# Designing a minibinder against RPB7

The target is RPB7, a subunit of RNA polymerase II, from the red algal family Porphyridiaceae. The site runs across several of its strands and takes in a neighboring helix and loop.

Target sequence: MYYVLQLQRRVQIEPRLFNRNIEQTIIQKLINDVEGKFAGGNGFVVAVINLVHGVPSGQLDDGTGFAIFPVTYNAIVYRPFKNEVVDAIVSRVTQHGFFAEAGPLTIFVSHHLIPEDMAYQSMPEGFVSTDQGETITRDTKVRLKIIGLKIEVTDISATGSMRDDYLGVNE

Starting binder, 65 residues: QRFSIIEFIKRFRDELREVLNSDPSYEEKKEFLERLYEEARKYRNPQDKEELIELIEAIEPILFQ

Co-folded model of the target and the binder:
Amino acid sequence: MYYVLQLQRRVQIEPRLFNRNIEQTIIQKLINDVEGKFAGGNGFVVAVINLVHGVPSGQLDDGTGFAIFPVTYNAIVYRPFKNEVVDAIVSRVTQHGFFAEAGPLTIFVSHHLIPEDMAYQSMPEGFVSTDQGETITRDTKVRLKIIGLKIEVTDISATGSMRDDYLGVNE
Amino acid sequence: QRFSIIEFIKRFRDELREVLNSDPSYEEKKEFLERLYEEARKYRNPQDKEELIELIEAIEPILFQ
């Protein structure tokens, strides 16, 4: 699920980067620091939008000489849920199953959770249906159900299934 | 046309930031918002369309704050 959230971060800026557009400098540093990254219970930060309260007063870090800006910002986040149905793009195929990307989320689908009539082949590498003419290769679009989530300190991984009537290869 | 929500966000992310940084007029904000809704309505999957519309509705107060 995608959400707009207000998040907080202490953004460090080197004094040499100060300029008349300090707000843009802070936003760009913020983007580099958080976009595409896991933010714990908030999920993945997909897009930084803007600062909520403008640029706060900078605080000097005596140890480094950097300025610290404690900003509040609007962001679009993605937070995956167990049993969520997502569209994803296959990134890698192996004999054990395939990996697909749903935005920032990587989903592994075991070959046990691929339809029984699809068999692995190595050249070209993929899973191929014998009775429907469907294939699963890199860049194939698929509809998956998230059946498991593993949440770690710095990352999240998921397992998915194609084994239901409303799941499978998309056009 | 069938697009994922992430591709919608990627396409409009830079544009949204540019609009917010350019000190846009009310009409420019309105035109941008109308384009977002128009693009979201092109999605065939009703769940994806509804999620995009809800996301655009959440962005709207940021544009007009």
């Amino acid at each position: 699920m995608y959400y707009v959230l207000q998040l907080q971060r202490r953004v460090q800026i080197e004094p040499r980067l100060f300029n008349r557009n300090i707000e843009q400098t802070i936003i760009q540093k913020l983007i580099n620091d958080v976009e595409g990254k896991f933010a714990g219970g908030n999920g993945f930060v997909v897009a930084v939008i803007n600062l909520v309260h403008g640029v706060p007063s900078g605080q000097l870090d005596d140890g480094t000489g950097f300025a610290i800006f404690p900003v509040t910002y609007n962001a679009i986040v993605y937070r995956p849920f167990k049993n969520e149905v997502v569209d994803a793009i296959v990134s890698r195929v192996t004999q054990h199953g395939f990996f697909a990307e749903a935005g920032p989320l990587t989903i592994f689908v075991s070959h046990h959770l691929i339809p029984e009539d699809m068999a692995y082949q190595s050249m070209p590498e993929g899973f191929v249906s014998t009775d429907q003419g469907e294939t699963i290769t890199r860049d194939t679009k698929v509809r998956l159900k998230i059946i498991g989530l593993k949440i770690e300190v710095t990352d999240i991984s998921a397992t998915g299934s194609m084994r239901d009537d409303y799941l499978g290869v998309n056009e | 046309q069938r697009f994922s929500i992430i591709e919608f966000i990627k396409r409009f992310r830079d544009e949204l930031r540019e609009v917010l940084n350019s000190d846009p007029s009310y009409e420019e904000k309105k035109e941008f918002l109308e384009r977002l809704y128009e693009e979201a309505r092109k999605y065939r999957n009703p769940q994806d369309k509804e999620e995009l519309i809800e996301l655009i509705e959440a962005i709207e107060p940021i544009l007009f704050q």

Every structure and binding effect described here is a computational prediction, not a measurement.

Initially, the binder's helix 1 lays Ile5, Ile6 and Ile9 against target Tyr2, while its Arg13 and Arg17 pair with target Glu35. Helix 3 rests on target Val4, Asn74 and Ile76. Each step makes two swaps in the best design so far, so neither can be credited alone. Swaps always name binder residues.

## Helices 1 and 3 across the target's strands

Step 1, Arg17Leu/Leu20Met, leaves predicted binding about the same and is not kept. Leu17 trades a salt bridge to target Glu35 and a hydrogen bond to the Val48 backbone for contact with Ile27. Met20 lets go of target Asn50. Binder Arg13 picks up the Val48 bond, which may offset the losses.

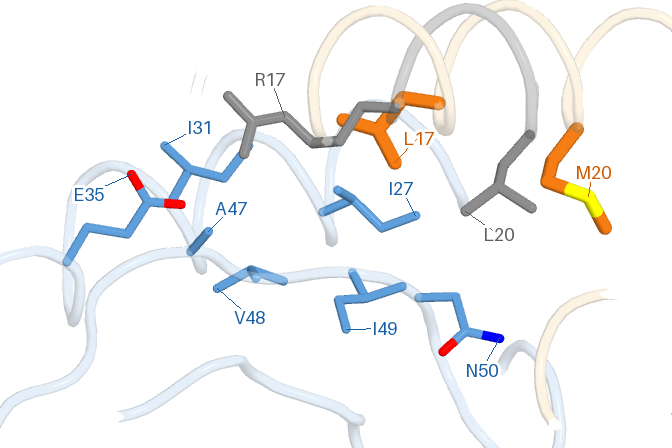
Arg17Leu/Leu20Met near target Ile27, Glu35, Val48 and Asn50, with old side chains gray, new ones orange and target residues blue. The close-ups each come from a single predicted structure, whose polar contacts are dashed; only those that persist from model to model count as bonds in the text.

Step 2, Gln47Val/Leu55Val, comes out ahead in the prediction and is carried forward. Gln47 had no lasting contact, whereas Val47 nestles against target Asp87, Ala88 and Ile89, plausibly adding a nonpolar anchor. The binder resettles: position 55 moves from target Ile76 to Tyr2, and binder Lys10 pairs with target Glu35.

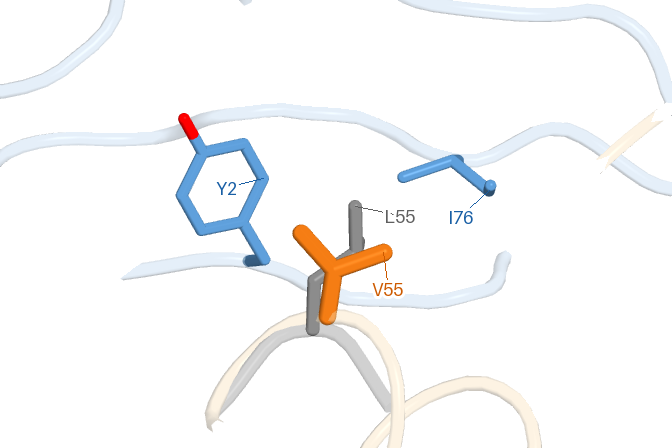
Leu55Val beside target Tyr2 and Ile76, with the old binder laid onto the new pose.

Step 3, Gln1Ser/Ile5Phe, is predicted to strengthen binding, and both swaps stay. Ser1 only grazes target Glu101. Ile5 had lost touch with the target, but the larger Phe5 spans its Tyr2, Gly103 and Pro104. Tyrosine, proline and exposed backbone offer good surfaces for an aromatic ring, a likely reason for the gain.

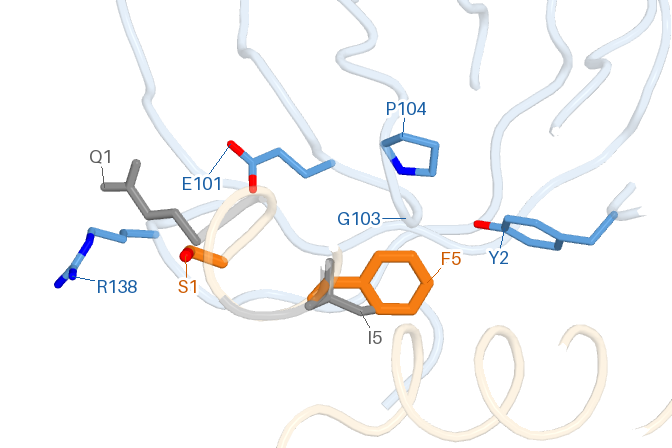
Gln1Ser/Ile5Phe with target Tyr2, Glu101, Gly103 and Pro104.

## Around the target's Asp87 and Pro104

Step 4, Arg2Gln/Arg17Leu, scores far below the best design so far and is dropped. By now, binder Arg2 forms a salt bridge with target Asp155 and hydrogen bonds to Glu101, Pro104 and Thr106. Neutral Gln2 merely touches target Ala102. Leu17 again reaches target Ile27, giving up backbone bonds to Val48 and Ile49. Its earlier tolerance casts suspicion on Gln2, although the pose has changed since.

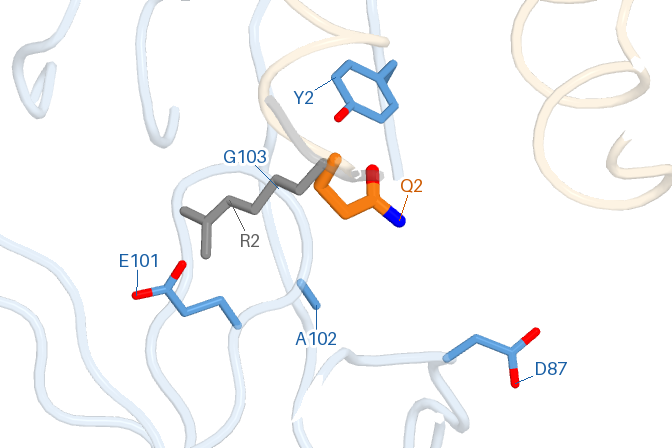
Arg2Gln near target Glu101, Ala102 and Gly103, with the old binder laid onto the new pose.

Step 5, Val47Ala/Ile59Phe, is predicted to weaken binding and is set aside. Alanine seems too short for the target patch of Asp87, Ala88, Ile89 and Lys141 that valine covered. Phe59 keeps target Ile76 but loses Val4. The binder moves, parting its Arg2 from target Asp155.

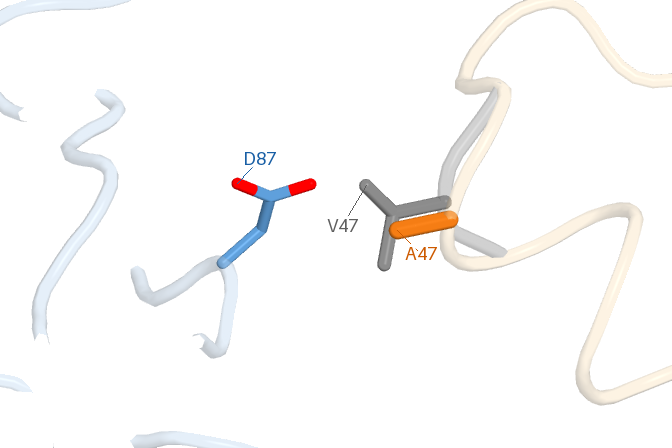
Val47Ala near target Asp87, with the old binder laid onto the new pose.

Step 6, Arg2Tyr/Leu20His, falls far behind in the prediction and is discarded. Neither new residue holds on to the target. Leu20 only brushed it, so losing Arg2's polar network looks the costlier change. The binder also shifts, bringing its Asp48 and Glu51 near the like charges of target Asp87 and Glu84.

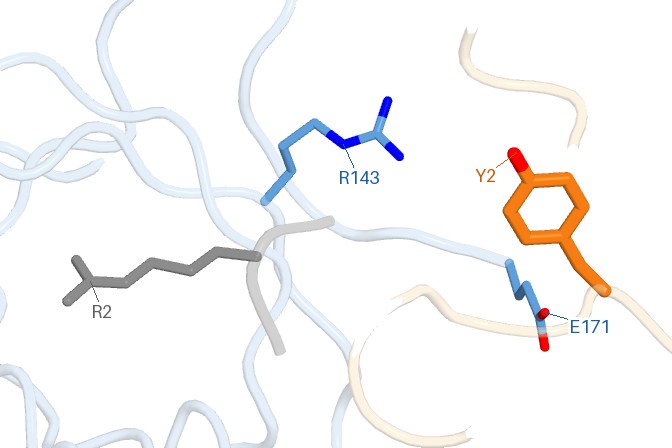
Arg2Tyr with target Arg143 and Glu171, the old binder laid onto the new pose.

Step 7, Phe5Tyr/Val47Ile, is predicted to be very damaging, so neither swap stays. Tyr5 hydrogen-bonds to target Tyr2 but leaves Pro104. Ile47 retains only target Asp87 from valine's patch. Each swap adds just a hydroxyl or a methyl group, suggesting little spare room at one or both positions.

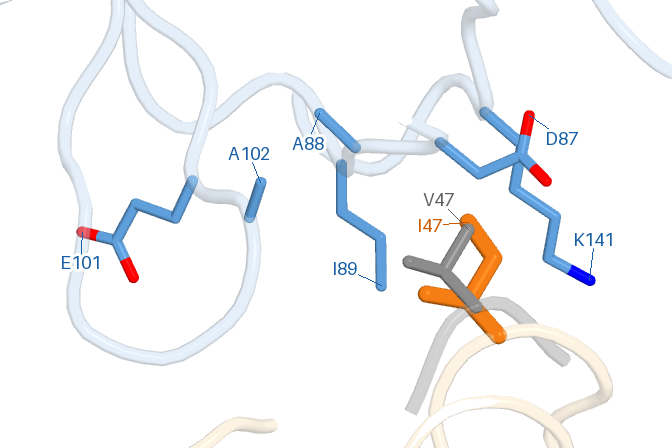
Val47Ile among target Asp87, Ala88, Ile89 and Lys141.

Step 8, Arg2Gln/Arg17Lys, scores below the best design so far and is not adopted. Gln2 makes no lasting contact. Lys17 preserves the charge and leans on target Ile49, but loses the backbone hydrogen bonds, perhaps because a single amino group cannot reproduce arginine's spread of donors.

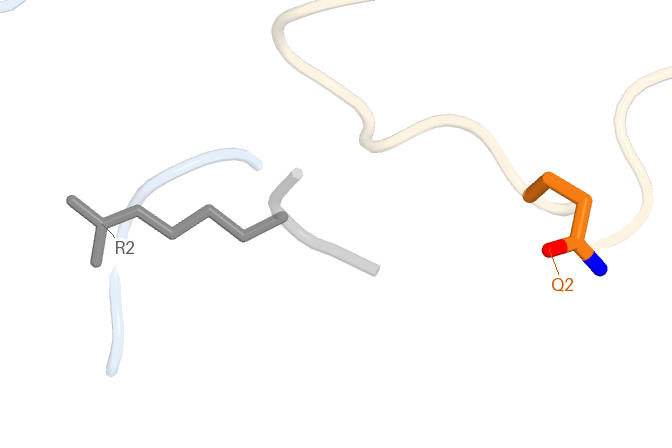
Arg2Gln, with the old binder laid onto the new pose and no target residue close enough to draw.

Step 9, Val47Leu/Ala58Leu, comes out far behind in the prediction and is dropped. Leu47 keeps target Asp87 and Lys141 but misses Ala88 and Ile89. Leu58 adds target Tyr2 to alanine's contact with Tyr3, yet binder Glu51 loses its hydrogen bond to that same Tyr2. The extra bulk may prevent helix 3 from sitting closely.

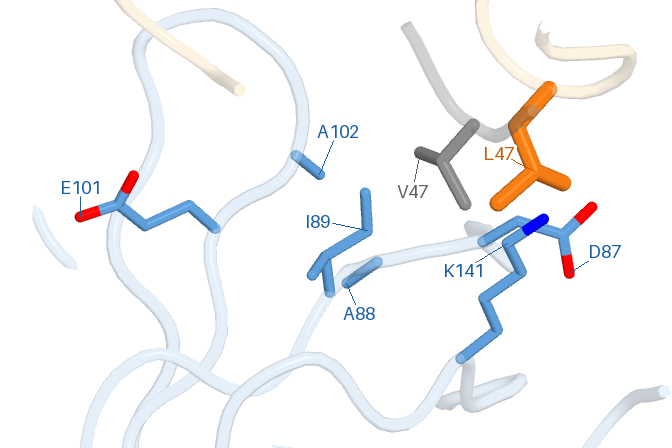
Val47Leu among target Asp87, Ala88, Ile89 and Lys141.

## The Val48 strand edge and the surface around target Tyr2

Step 10, Arg17Tyr/Val55Ala, is predicted to weaken binding sharply and is rejected. Tyr17 abandons the backbone of target Val48 and Ile49 to touch Ile27 and Asn50 and hydrogen-bond to Glu23. Ala55 keeps target Tyr2 but loses Ile76, probably loosening the nonpolar center. Binder Phe5 also slips off target Gly103 and Pro104.

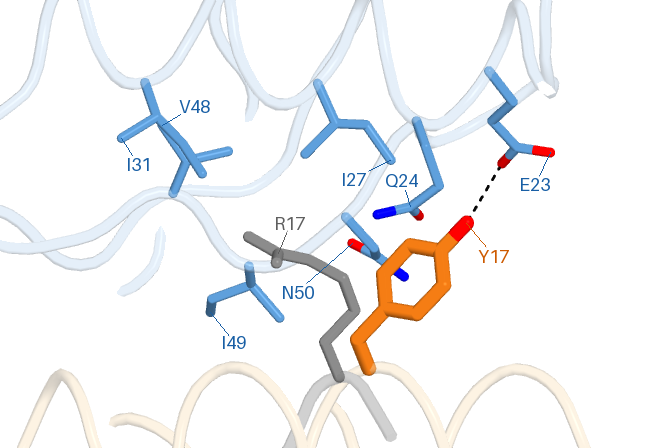
Arg17Tyr with target Glu23, Ile27, Val48, Ile49 and Asn50.

Step 11, Ser1Glu/Arg17Tyr, scores far below the best design so far and goes no further. This time Tyr17 preserves the backbone bonds to target Val48 and Ile49, so their loss cannot explain the result. Glu1 finds no partner, and binder Arg2 loses target Pro104 and Asp155. A negative charge may be unwelcome so near the target's acidic residues.

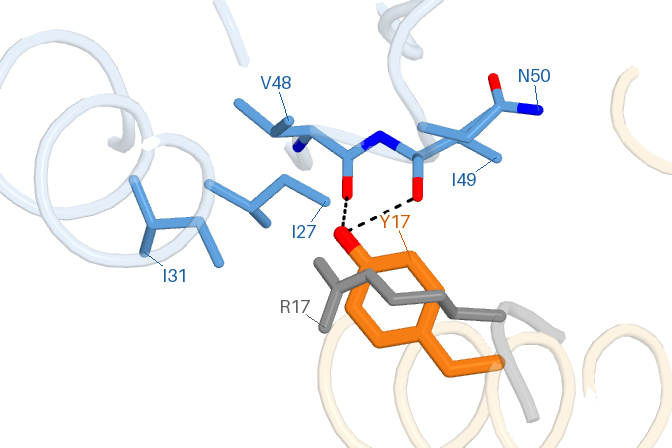
Arg17Tyr beside target Val48, Ile49 and Asn50.

Step 12, Val55Thr/Ile59Val, lands far behind in the prediction and is discarded. Val55 touched target Tyr2 and Ile76, while Ile59 touched Val4 and Ile76. The variant cannot be placed reliably, so its contacts are unknown. Adding a hydroxyl and trimming a neighbor could plausibly undermine this nonpolar cluster.

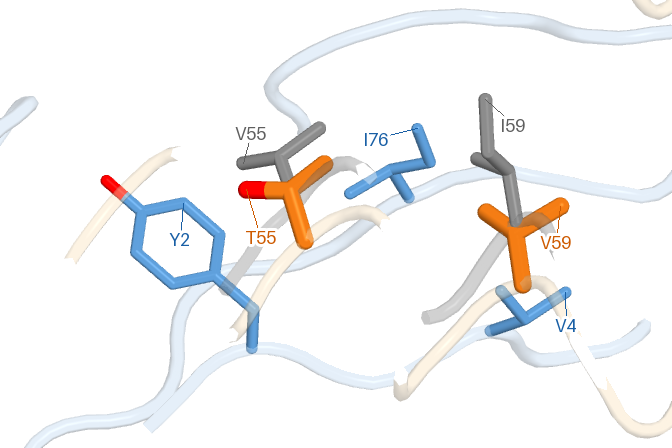
Val55Thr/Ile59Val with target Tyr2, Val4 and Ile76.

Step 13, Arg2Tyr/Val55Glu, is predicted to be highly damaging and is not kept. With the binder repositioned, Tyr2 of the binder lies against target Phe44, Gly103 and Pro104 and hydrogen-bonds to the Gly36 backbone, but cannot replace the Asp155 salt bridge. Glu55 hydrogen-bonds to target Tyr2 and leaves Ile76, whose greasy surface probably suits a carboxylate poorly.

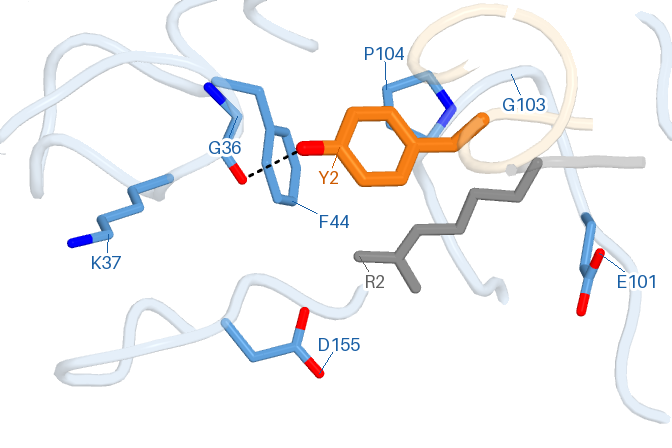
Arg2Tyr near target Gly36, Phe44, Gly103, Pro104 and Asp155.

Step 14, Val47Gln/Glu50Phe, scores far below the best design so far and is set aside. Restoring Gln47 leaves only target Asp87 from valine's patch. Phe50 removes a negative charge near that aspartate but makes no contact itself. Any electrostatic relief seems outweighed by lost packing, including that of binder Phe5 against the target loop.

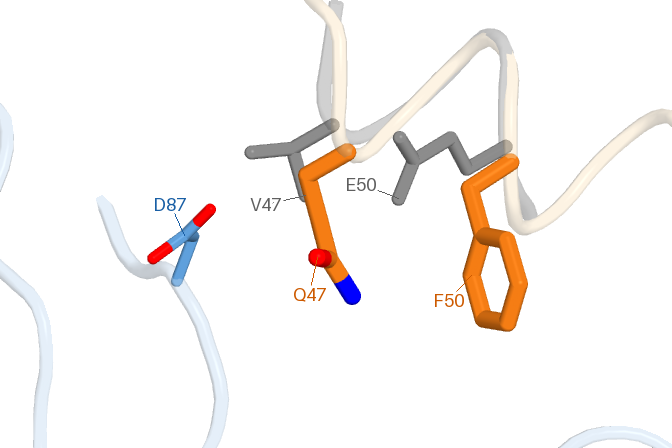
Val47Gln/Glu50Phe near target Asp87, with the old binder laid onto the new pose.

Step 15, Phe5Gln/Arg17Thr, greatly weakens predicted binding and is dropped. Gln5 hydrogen-bonds to target Tyr2 but no longer covers Gly103 and Pro104. Thr17 only skims target Ile49, apparently too short to bond to the strand's backbone. The binder shifts, and its Arg2 loses target Asp155.

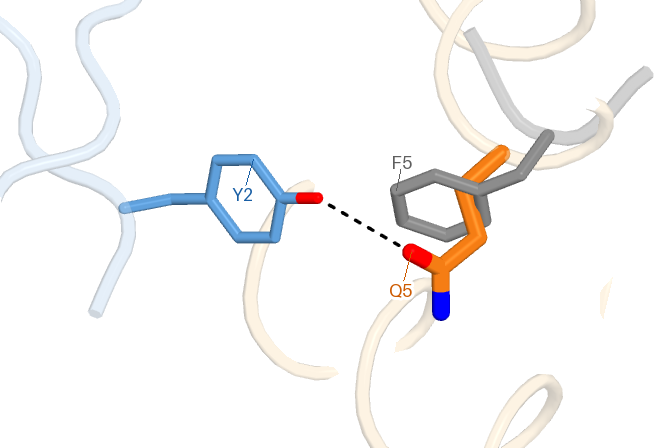
Phe5Gln beside target Tyr2, with the old binder laid onto the new pose.

## The flanks of the interface

Step 16, Arg2Lys/Ile62Leu, is predicted to be advantageous and is carried forward. Unlike glutamine or tyrosine, Lys2 preserves the salt bridge to target Asp155, and it still lies along Pro104. Leu62 adds target Ile49 to the existing Asn74 contact, and binder Asp48 gains a hydrogen bond to the target's Gly103 backbone. Retained charge with broader packing may explain the gain.

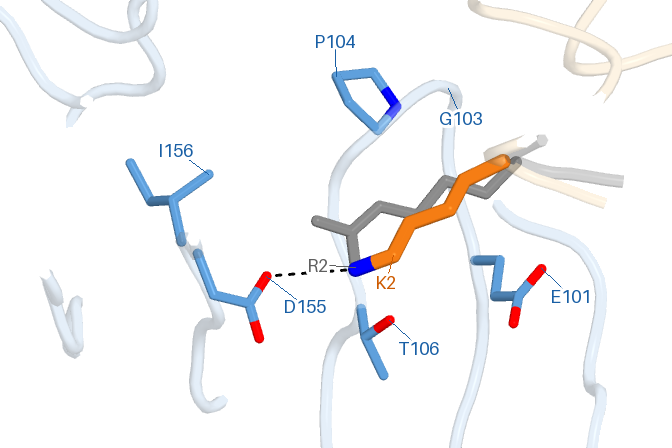
Arg2Lys with target Glu101, Pro104, Thr106 and Asp155.

Step 17, Lys10Leu/Glu54Arg, comes out far behind in the prediction and is discarded. Leu10 forfeits the salt bridge to target Glu35. Arg54 bonds to the backbone of target Tyr2, a residue Glu54 had rested against. The binder rearranges, and its Lys2 and Phe5 both leave target Pro104, a loss that the new contacts apparently cannot repay.

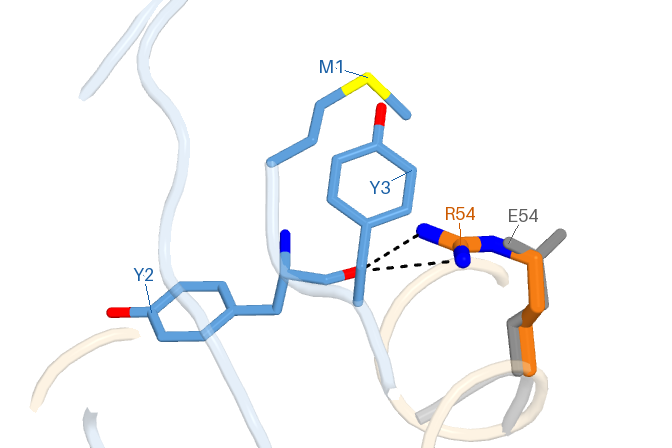
Glu54Arg near target Met1, Tyr2 and Tyr3, with the old binder laid onto the new pose.

Step 18, Ile9Val/Leu62Phe, scores above the best design so far and is kept. Val9 maintains isoleucine's contact with target Val46. Phe62 holds target Ile49 and Asn74 and extends to Val4, suggesting that this surface has room for a broad ring. Binder Lys2 also regains a backbone hydrogen bond to target Glu101.

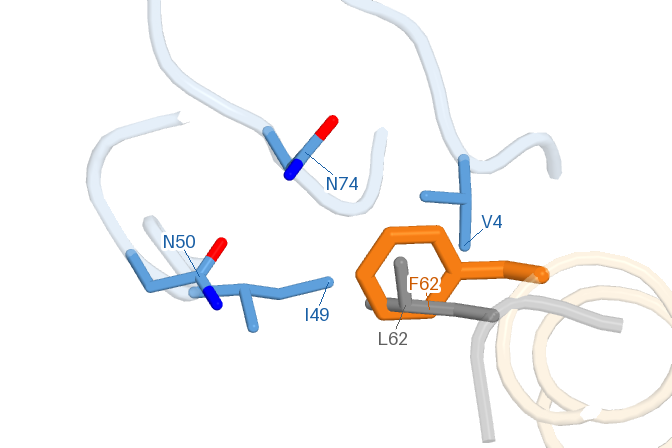
Leu62Phe among target Val4, Ile49, Asn50 and Asn74.

## What this target wants

The design from step 18 is the best overall, scoring far above the start with a confidently predicted interface. It carries Gln1Ser/Arg2Lys/Ile5Phe/Ile9Val/Gln47Val/Leu55Val/Ile62Phe.

Final sequence: SKFSFIEFVKRFRDELREVLNSDPSYEEKKEFLERLYEEARKYRNPVDKEELIEVIEAIEPFLFQ

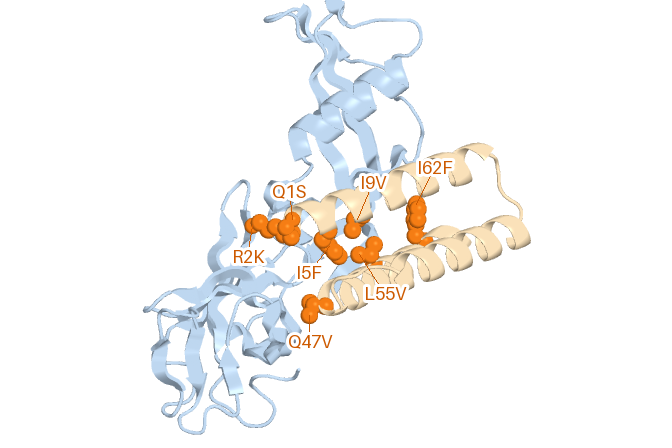
The final complex, with the target pale blue, the binder pale orange and side chains that differ from the start as orange spheres.

Because the swaps came in pairs, preferences at single positions are inferences. On helix 1, the predictions favor a positive residue at position 2 for target Asp155, and phenylalanine at 5 across target Tyr2, Gly103 and Pro104. They also favor keeping Lys10 and Arg13 opposite target Glu35. Arg17 suits the backbone of target Val48 and Ile49, though leucine was tolerated there in the starting design.

On helix 3, the predictions favor closely fitted nonpolar side chains: valine at 47 against target Ala88 and Ile89, valine at 55 and isoleucine at 59 over target Ile76, and phenylalanine at 62 reaching target Val4, Ile49 and Asn74.

They argue against removing the charge at binder position 2, putting polar groups at 5 or 55, and making 47 either smaller or larger than valine. Above all, they disfavor changes that pull the start of helix 1 away from target Pro104 and Asp155, even when new contacts form elsewhere.